The target is the bacterial double zinc ribbon domain-containing protein.

Target sequence: MRLNSEGIRRDELAFTLRNRYKVQSARRIDACLLCRRPHVNEAALCDVCYSTLEGEELELATCWLRGTAP

Starting nanobody, numbered sequentially along the chain: EVQLVESGGGVVQPGRSLRLSCAASGFNLRYNRMSWVRQAPGKGLEWIGDITFDGITEYNPSLKSLVTISRDDSTNTLYLQMNSLRAEDTAIYYCAKSDFLGGIRFTLWGKGTLVTVSS

Predicted structure:
Amino acid sequence: MRLNSEGIRRDELAFTLRNRYKVQSARRIDACLLCRRPHVNEAALCDVCYSTLEGEELELATCWLRGTAP
Amino acid sequence: EVQLVESGGGVVQPGRSLRLSCAASGFNLRYNRMSWVRQAPGKGLEWIGDITFDGITEYNPSLKSLVTISRDDSTNTLYLQMNSLRAEDTAIYYCAKSDFLGGIRFTLWGKGTLVTVSS
Repeated sequence: MRLNSEGIRRDELAFTLRNRYKVQSARRIDACLLCRRPHVNEAALCDVCYSTLEGEELELATCWLRGTAP
Repeated sequence: EVQLVESGGGVVQPGRSLRLSCAASGFNLRYNRMSWVRQAPGKGLEWIGDITFDGITEYNPSLKSLVTISRDDSTNTLYLQMNSLRAEDTAIYYCAKSDFLGGIRFTLWGKGTLVTVSS
């Protein structure tokens, strides 16, 4: 069974956004970290999932969009 | 449905200016890096420039003085302003959703709009 056929849980998102390999891998295949739908931004999130971000999740994702993430 | 639709192409005289539009639906331009790319007849793709989510633009050095990319977040529309058009600017112009991972990559393309520069 392939581990990345389903998205990560929401409570794993902040941790995952600190993982350069996981974010960049999801960007390469154009698959949302949470829902696996295509058309992700540079934080590897689709618009719907990105729009739900607040607090730490939003701060980390914004770093990816800004090009300043780990 | 997620799509990009370019418009504003046509036949123009050399020396004139033209503004192309790219209407995005199904996603917000403001969260994404967007690019303009063109393909002249019989040639490969040529990157024109891009705009980041926070409005920072980068351009192909050979075109930098002739083009401007802008975005209107309220209408979810990307623009390419081209000035001092020349016959060599004849091409199909595409907007594209892009990603920069060690090089620019395009993950969604519009259908293109044809610009013909001729007397």

All structures and binding effects here come from computation, and none has been measured.

## Candidate 1: Y31R

Tyr31, in the binder's CDR1 loop, rests against target Tyr50. What does Y31R do?

Predicted affinity falls sharply, and no reliable binding pose emerges. A flexible, charged side chain is probably a poor substitute for a ring beside the target's tyrosine.

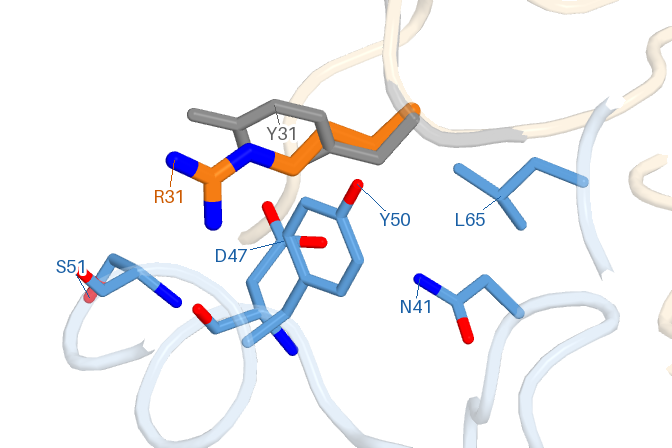
Y31R overlaid on the earlier pose, with the old side chain gray, the new one orange, and target residues including Tyr50 blue. The close-ups each come from a single predicted structure, whose polar contacts are dashed; the text goes by what most predictions agree on, which may be fewer bonds.

## Candidate 2: F53R

In CDR2, Phe53 packs against target Leu65 and Arg66. How does F53R fare?

Predicted affinity falls steeply, leaving the binder's placement uncertain. Arginine likely sacrifices hydrophobic packing while bringing positive charge close to target Arg66.

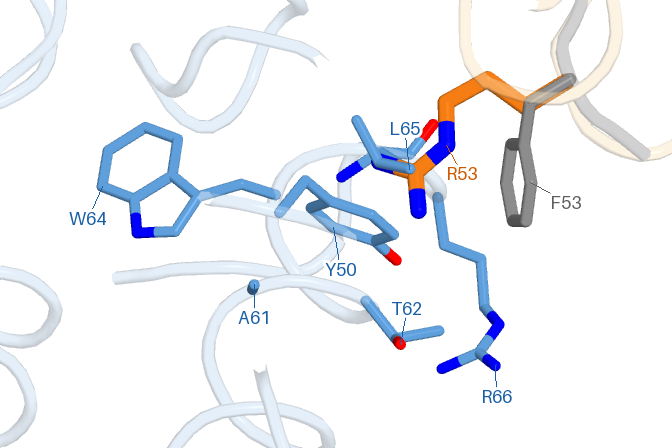
F53R on the earlier pose, near target Leu65 and Arg66.

## Candidate 3: L101Q

Leu101 of CDR3 lies against target Gln24, Arg27 and Arg28. What follows from L101Q?

Predicted affinity holds about level, and the mutation is not kept. Gln101 touches target Gln24 and hydrogen-bonds to its backbone. That bond may offset the reduced packing and two losses elsewhere: binder Lys97's contact with target His39, and binder Arg105's bond to target Arg28.

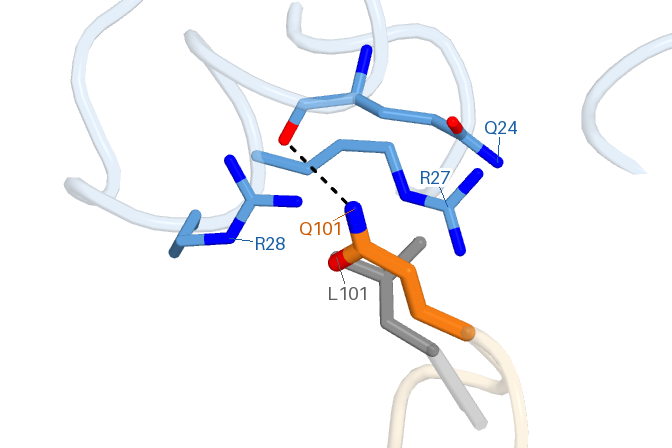
L101Q beside target Gln24, Arg27 and Arg28.

## Candidate 4: F100P

The backbone of CDR3's Phe100 hydrogen-bonds to target Arg27. What happens with F100P?

There is a large fall in predicted affinity, with no dependable pose. Proline restricts the backbone and lacks an amide hydrogen, so it may distort the loop.

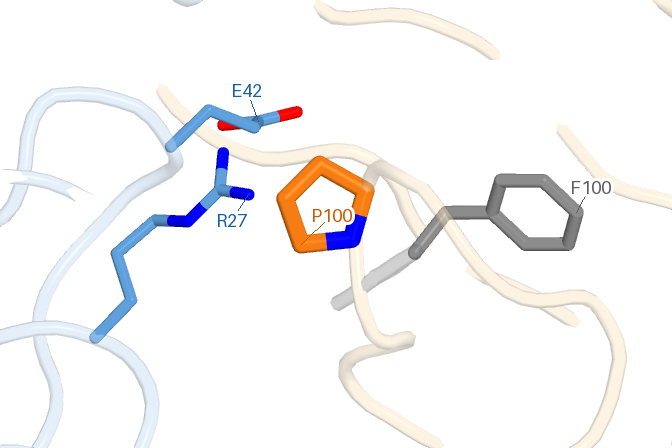
F100P with target Arg27 and Glu42.

## Candidate 5: D99N

Asp99 in CDR3 forms a salt bridge with target Arg27 but sits near the target's negative Glu42. What comes of removing its charge with D99N?

Predicted affinity falls. Asn99 touches Glu42, but the bridge is gone, as are binder Leu101's contact with Arg27 and binder Arg105's bond to target Arg28. The attraction apparently outweighs the repulsion.

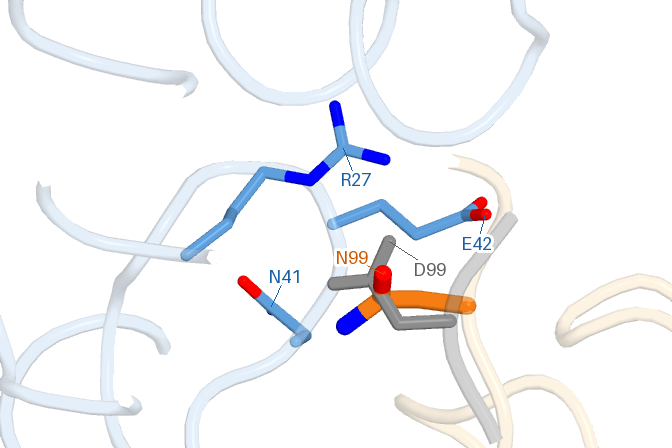
D99N near target Arg27 and Glu42.

## Candidate 6: R105E

CDR3's Arg105 leans on target Arg28 and hydrogen-bonds to its backbone. How does the charge reversal R105E turn out?

It brings a fall in predicted affinity. Glu105 finds no lasting partner and binder Phe100 loses its bond to target Arg27, although binder Asp54 gains a salt bridge to target Arg66. Glutamate cannot donate a hydrogen bond to backbone, which may matter more than its charge.

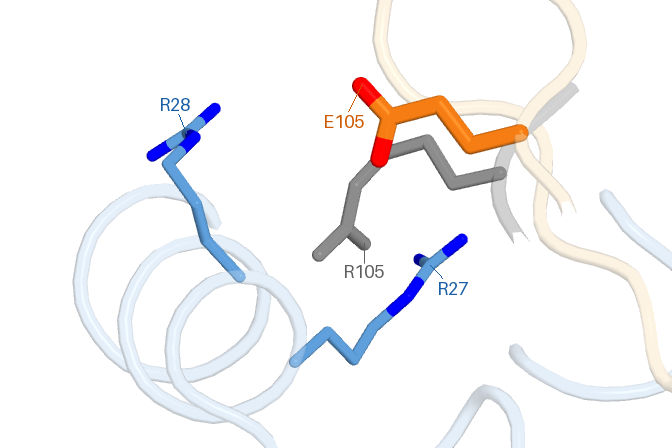
R105E with target Arg27 and Arg28.

## Candidate 7: F53I

Binder Phe53 covers target Leu65 and Arg66. What if F53I supplies a smaller hydrophobic side chain?

Predicted affinity falls. Ile53 reaches only Leu65, suggesting that the ring's breadth matters. The salt bridge from binder Asp54 to Arg66 appears again without making up the difference.

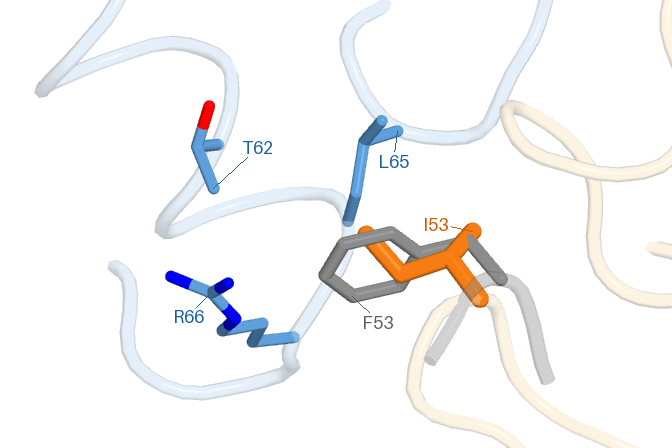
F53I facing target Thr62, Leu65 and Arg66.

## Candidate 8: R33E

Arg33 of CDR1 contacts target Glu42 through packing and a salt bridge. What is the effect of R33E?

Predicted affinity falls a long way, and the complex cannot be modelled with confidence. The mutation presumably turns attraction into repulsion.

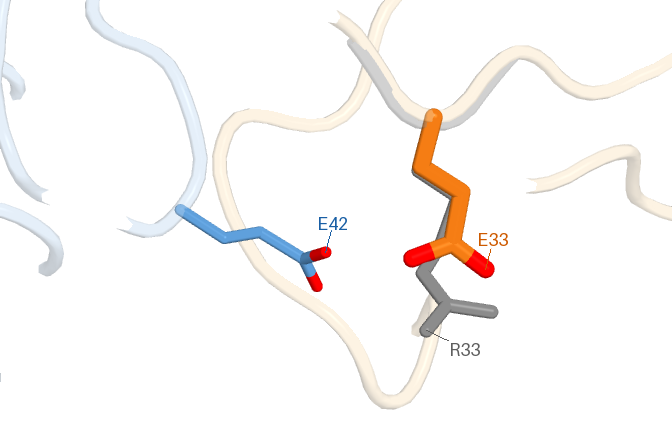
R33E on the earlier pose, beside target Glu42.

## Candidate 9: L101K

Binder Leu101 touches the target helix at Gln24, Arg27 and Arg28. Where does L101K lead?

Predicted affinity falls, and the pose becomes uncertain. Unlike neutral glutamine, lysine is probably repelled by the two arginines.

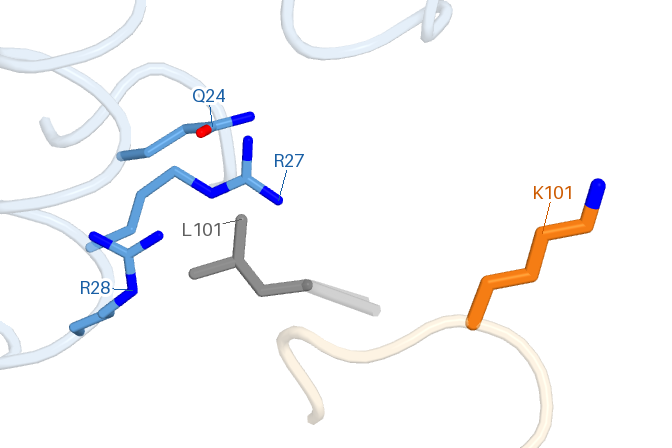
L101K on the earlier pose, by target Gln24, Arg27 and Arg28.

## Candidate 10: L101G

What if L101G removes the side chain that meets those same three target residues?

The fall in predicted affinity is large, with no trustworthy pose. Glycine offers none of the packing of leucine or glutamine and may also loosen CDR3.

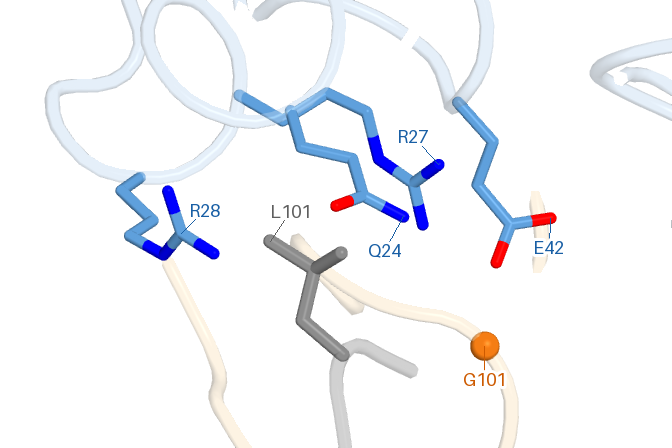
L101G on the earlier pose, near target Gln24, Arg27 and Arg28.

## Candidate 11: Y31F

Binder Tyr31 sits against target Tyr50. How does deleting its hydroxyl with Y31F play out?

Predicted affinity rises, and this becomes the working design. Phe31 keeps the Tyr50 contact, while binder Asp54 gains packing and a salt bridge with target Arg66. The ring seems sufficient, though the local contacts do not explain why losing the hydroxyl helps.

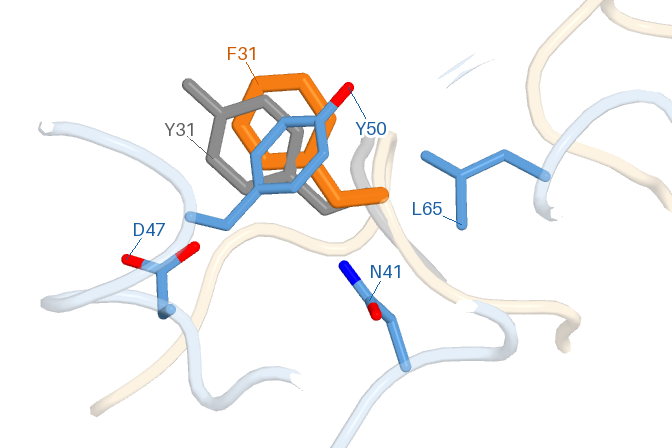
Y31F among target Asn41, Asp47 and Tyr50.

## Candidate 12: F100N

Binder Phe100 bonds to target Arg27 through its own backbone. What does the side-chain swap F100N do?

Predicted affinity falls below that of the new working design. The backbone bond survives, but binder Asp54 loses its contacts with target Arg66. The effect may be indirect, as the contacts at position 100 offer no explanation.

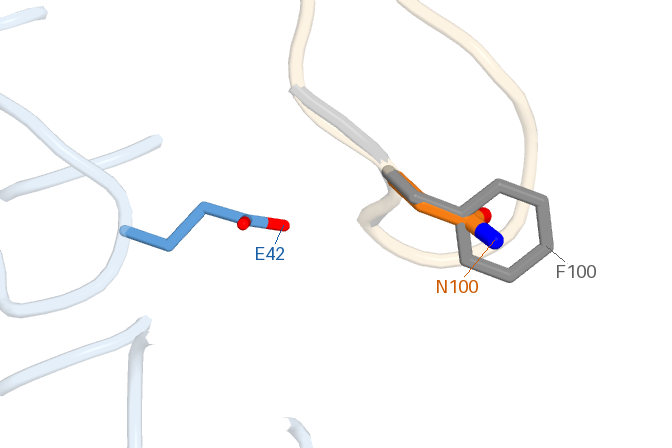
F100N near target Glu42.

## Candidate 13: R33Y

Binder Arg33 pairs with target Glu42. How does an aromatic replacement, R33Y, compare?

Predicted affinity falls heavily, and no convincing pose is found. With both tyrosine and glutamate faring badly, the positive charge is probably what counts.

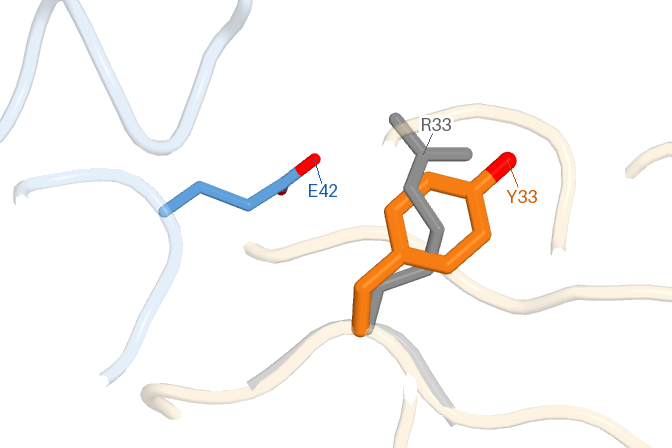
R33Y on the earlier pose, facing target Glu42.

## Candidate 14: K97Y

Lys97 in CDR3 lies along target His39 and hydrogen-bonds to the backbone of target Val40. What results from K97Y?

A steep fall in predicted affinity follows, with the pose left in doubt. A bulky ring likely cannot reproduce the bond made by lysine's slender, amine-tipped chain.

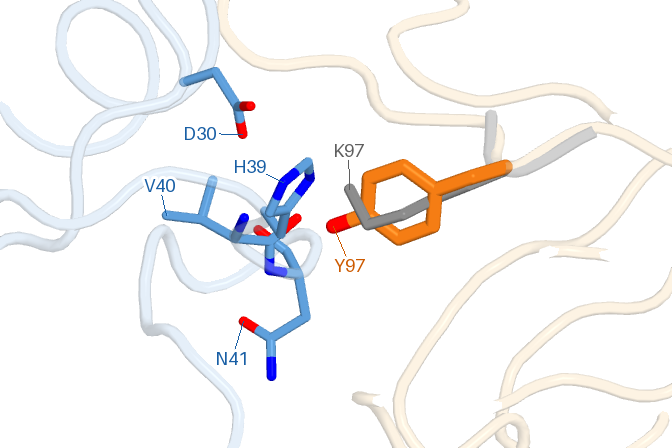
K97Y on the earlier pose, by target His39 and Val40.

## Candidate 15: N28H

CDR1's Asn28 touches target Asp47 and hydrogen-bonds to it. What changes with N28H?

Predicted affinity rises, so the working design becomes N28H/Y31F. His28 keeps both interactions and adds a bond from its own backbone to Asp47. Binder Phe27 and Phe31 also meet Asp47, and Phe31's backbone bonds to target Asn41, though binder Asp54 loses its packing against target Arg66. Histidine appears to seat CDR1 more snugly.

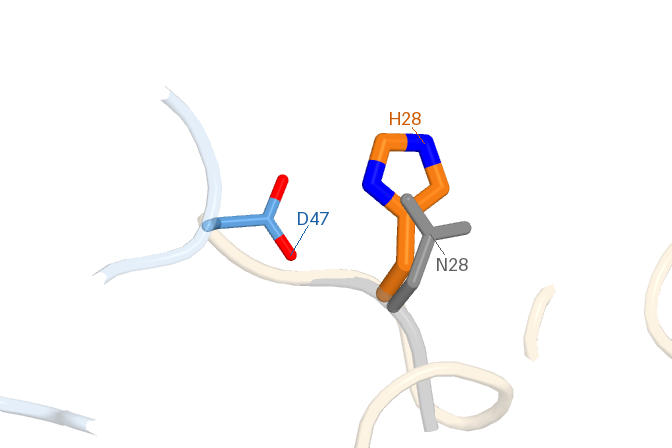
N28H beside target Asp47.

## Candidate 16: T52N

Thr52 in CDR2 has no consistent contact with the target. What does T52N do?

Predicted affinity rises, and the mutation joins the working design. Asn52 only grazes target Leu65 and Arg66, but binder Asp54 packs against Arg66 again. Meanwhile, binder Phe31 loses contact with target Asp47, and binder Phe100 loses a backbone bond to target Glu42. The contacts leave the cause unclear, though CDR2 may be better positioned.

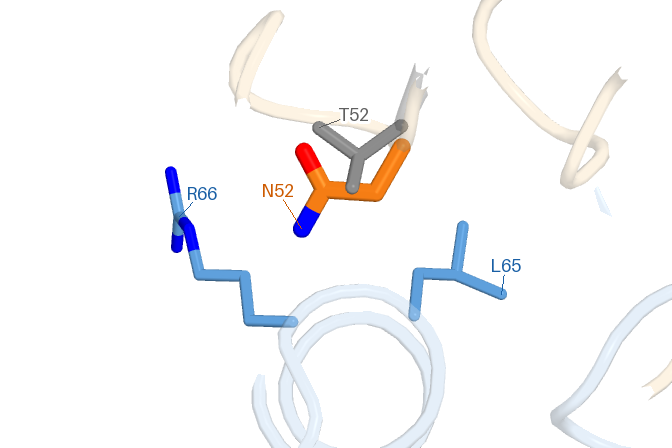
T52N near target Leu65 and Arg66.

## Candidate 17: F31M

Binder Phe31 presses on target Tyr50 while its backbone bonds to target Asn41. How does F31M fare?

Predicted affinity falls, and phenylalanine stays. Met31 retains both contacts, so they do not explain the difference. A rigid ring may fit against Tyr50 better than a flexible chain.

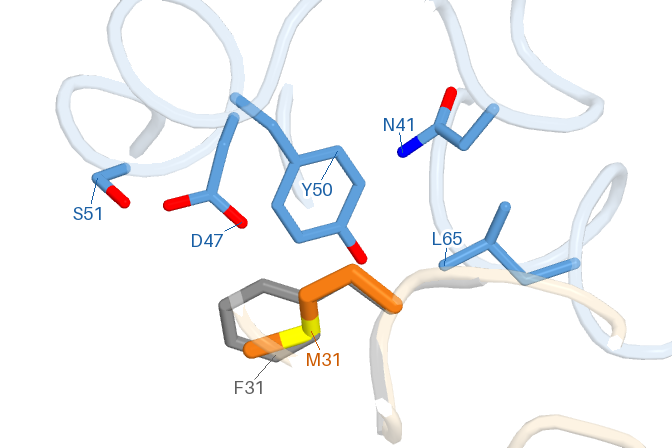
F31M with target Asn41 and Tyr50.

## Candidate 18: F53W

Binder Phe53 now spans target Thr62, Leu65 and Arg66. What happens when F53W enlarges the ring?

Predicted affinity falls sharply. Trp53 touches the same three residues, leaving the cause unresolved, although its extra bulk may strain the fit.

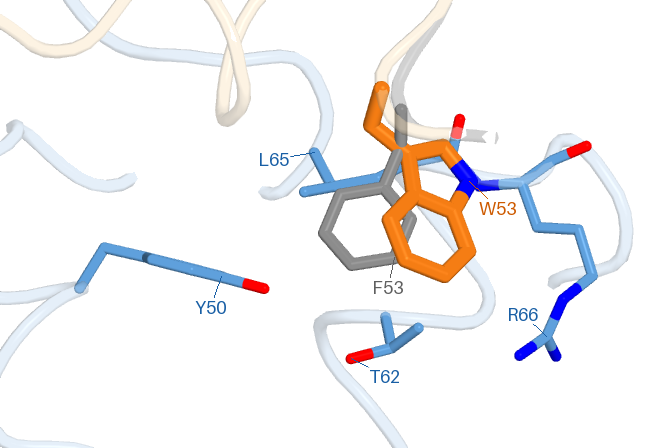
F53W against target Thr62, Leu65 and Arg66.

## What the predictions favor

The best design overall is N28H/Y31F/T52N, with a confidently modelled interface and predicted affinity far above the starting nanobody's.

Final sequence: EVQLVESGGGVVQPGRSLRLSCAASGFHLRFNRMSWVRQAPGKGLEWIGDINFDGITEYNPSLKSLVTISRDDSTNTLYLQMNSLRAEDTAIYYCAKSDFLGGIRFTLWGKGTLVTVSS

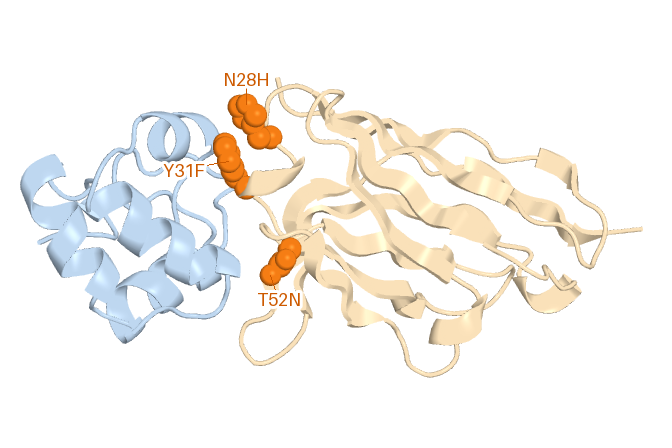
The final complex, with the target pale blue, the binder pale orange and the mutated side chains as orange spheres.

In CDR1, the predictions favor histidine at 28 against target Asp47, phenylalanine at 31 against target Tyr50, and arginine at 33 to pair with target Glu42. In CDR2, they favor asparagine at 52 and phenylalanine at 53, whose ring covers target Thr62, Leu65 and Arg66. Binder Asp54 adds a salt bridge to Arg66, though no mutation tests it directly.

In CDR3, they favor lysine at 97 for target His39 and Val40, a negative charge at 99 for target Arg27, phenylalanine at 100, and arginine at 105 for the backbone of target Arg28. Position 101 suits an uncharged side chain large enough to pack, either leucine or glutamine.

The changes to avoid, by these predictions, are breaking the salt bridges at binder positions 33 and 99, placing positive charge at 31, 53 or 101, shrinking or enlarging the side chain at 53, putting a bulky ring at 97, and introducing proline at 100 or glycine at 101.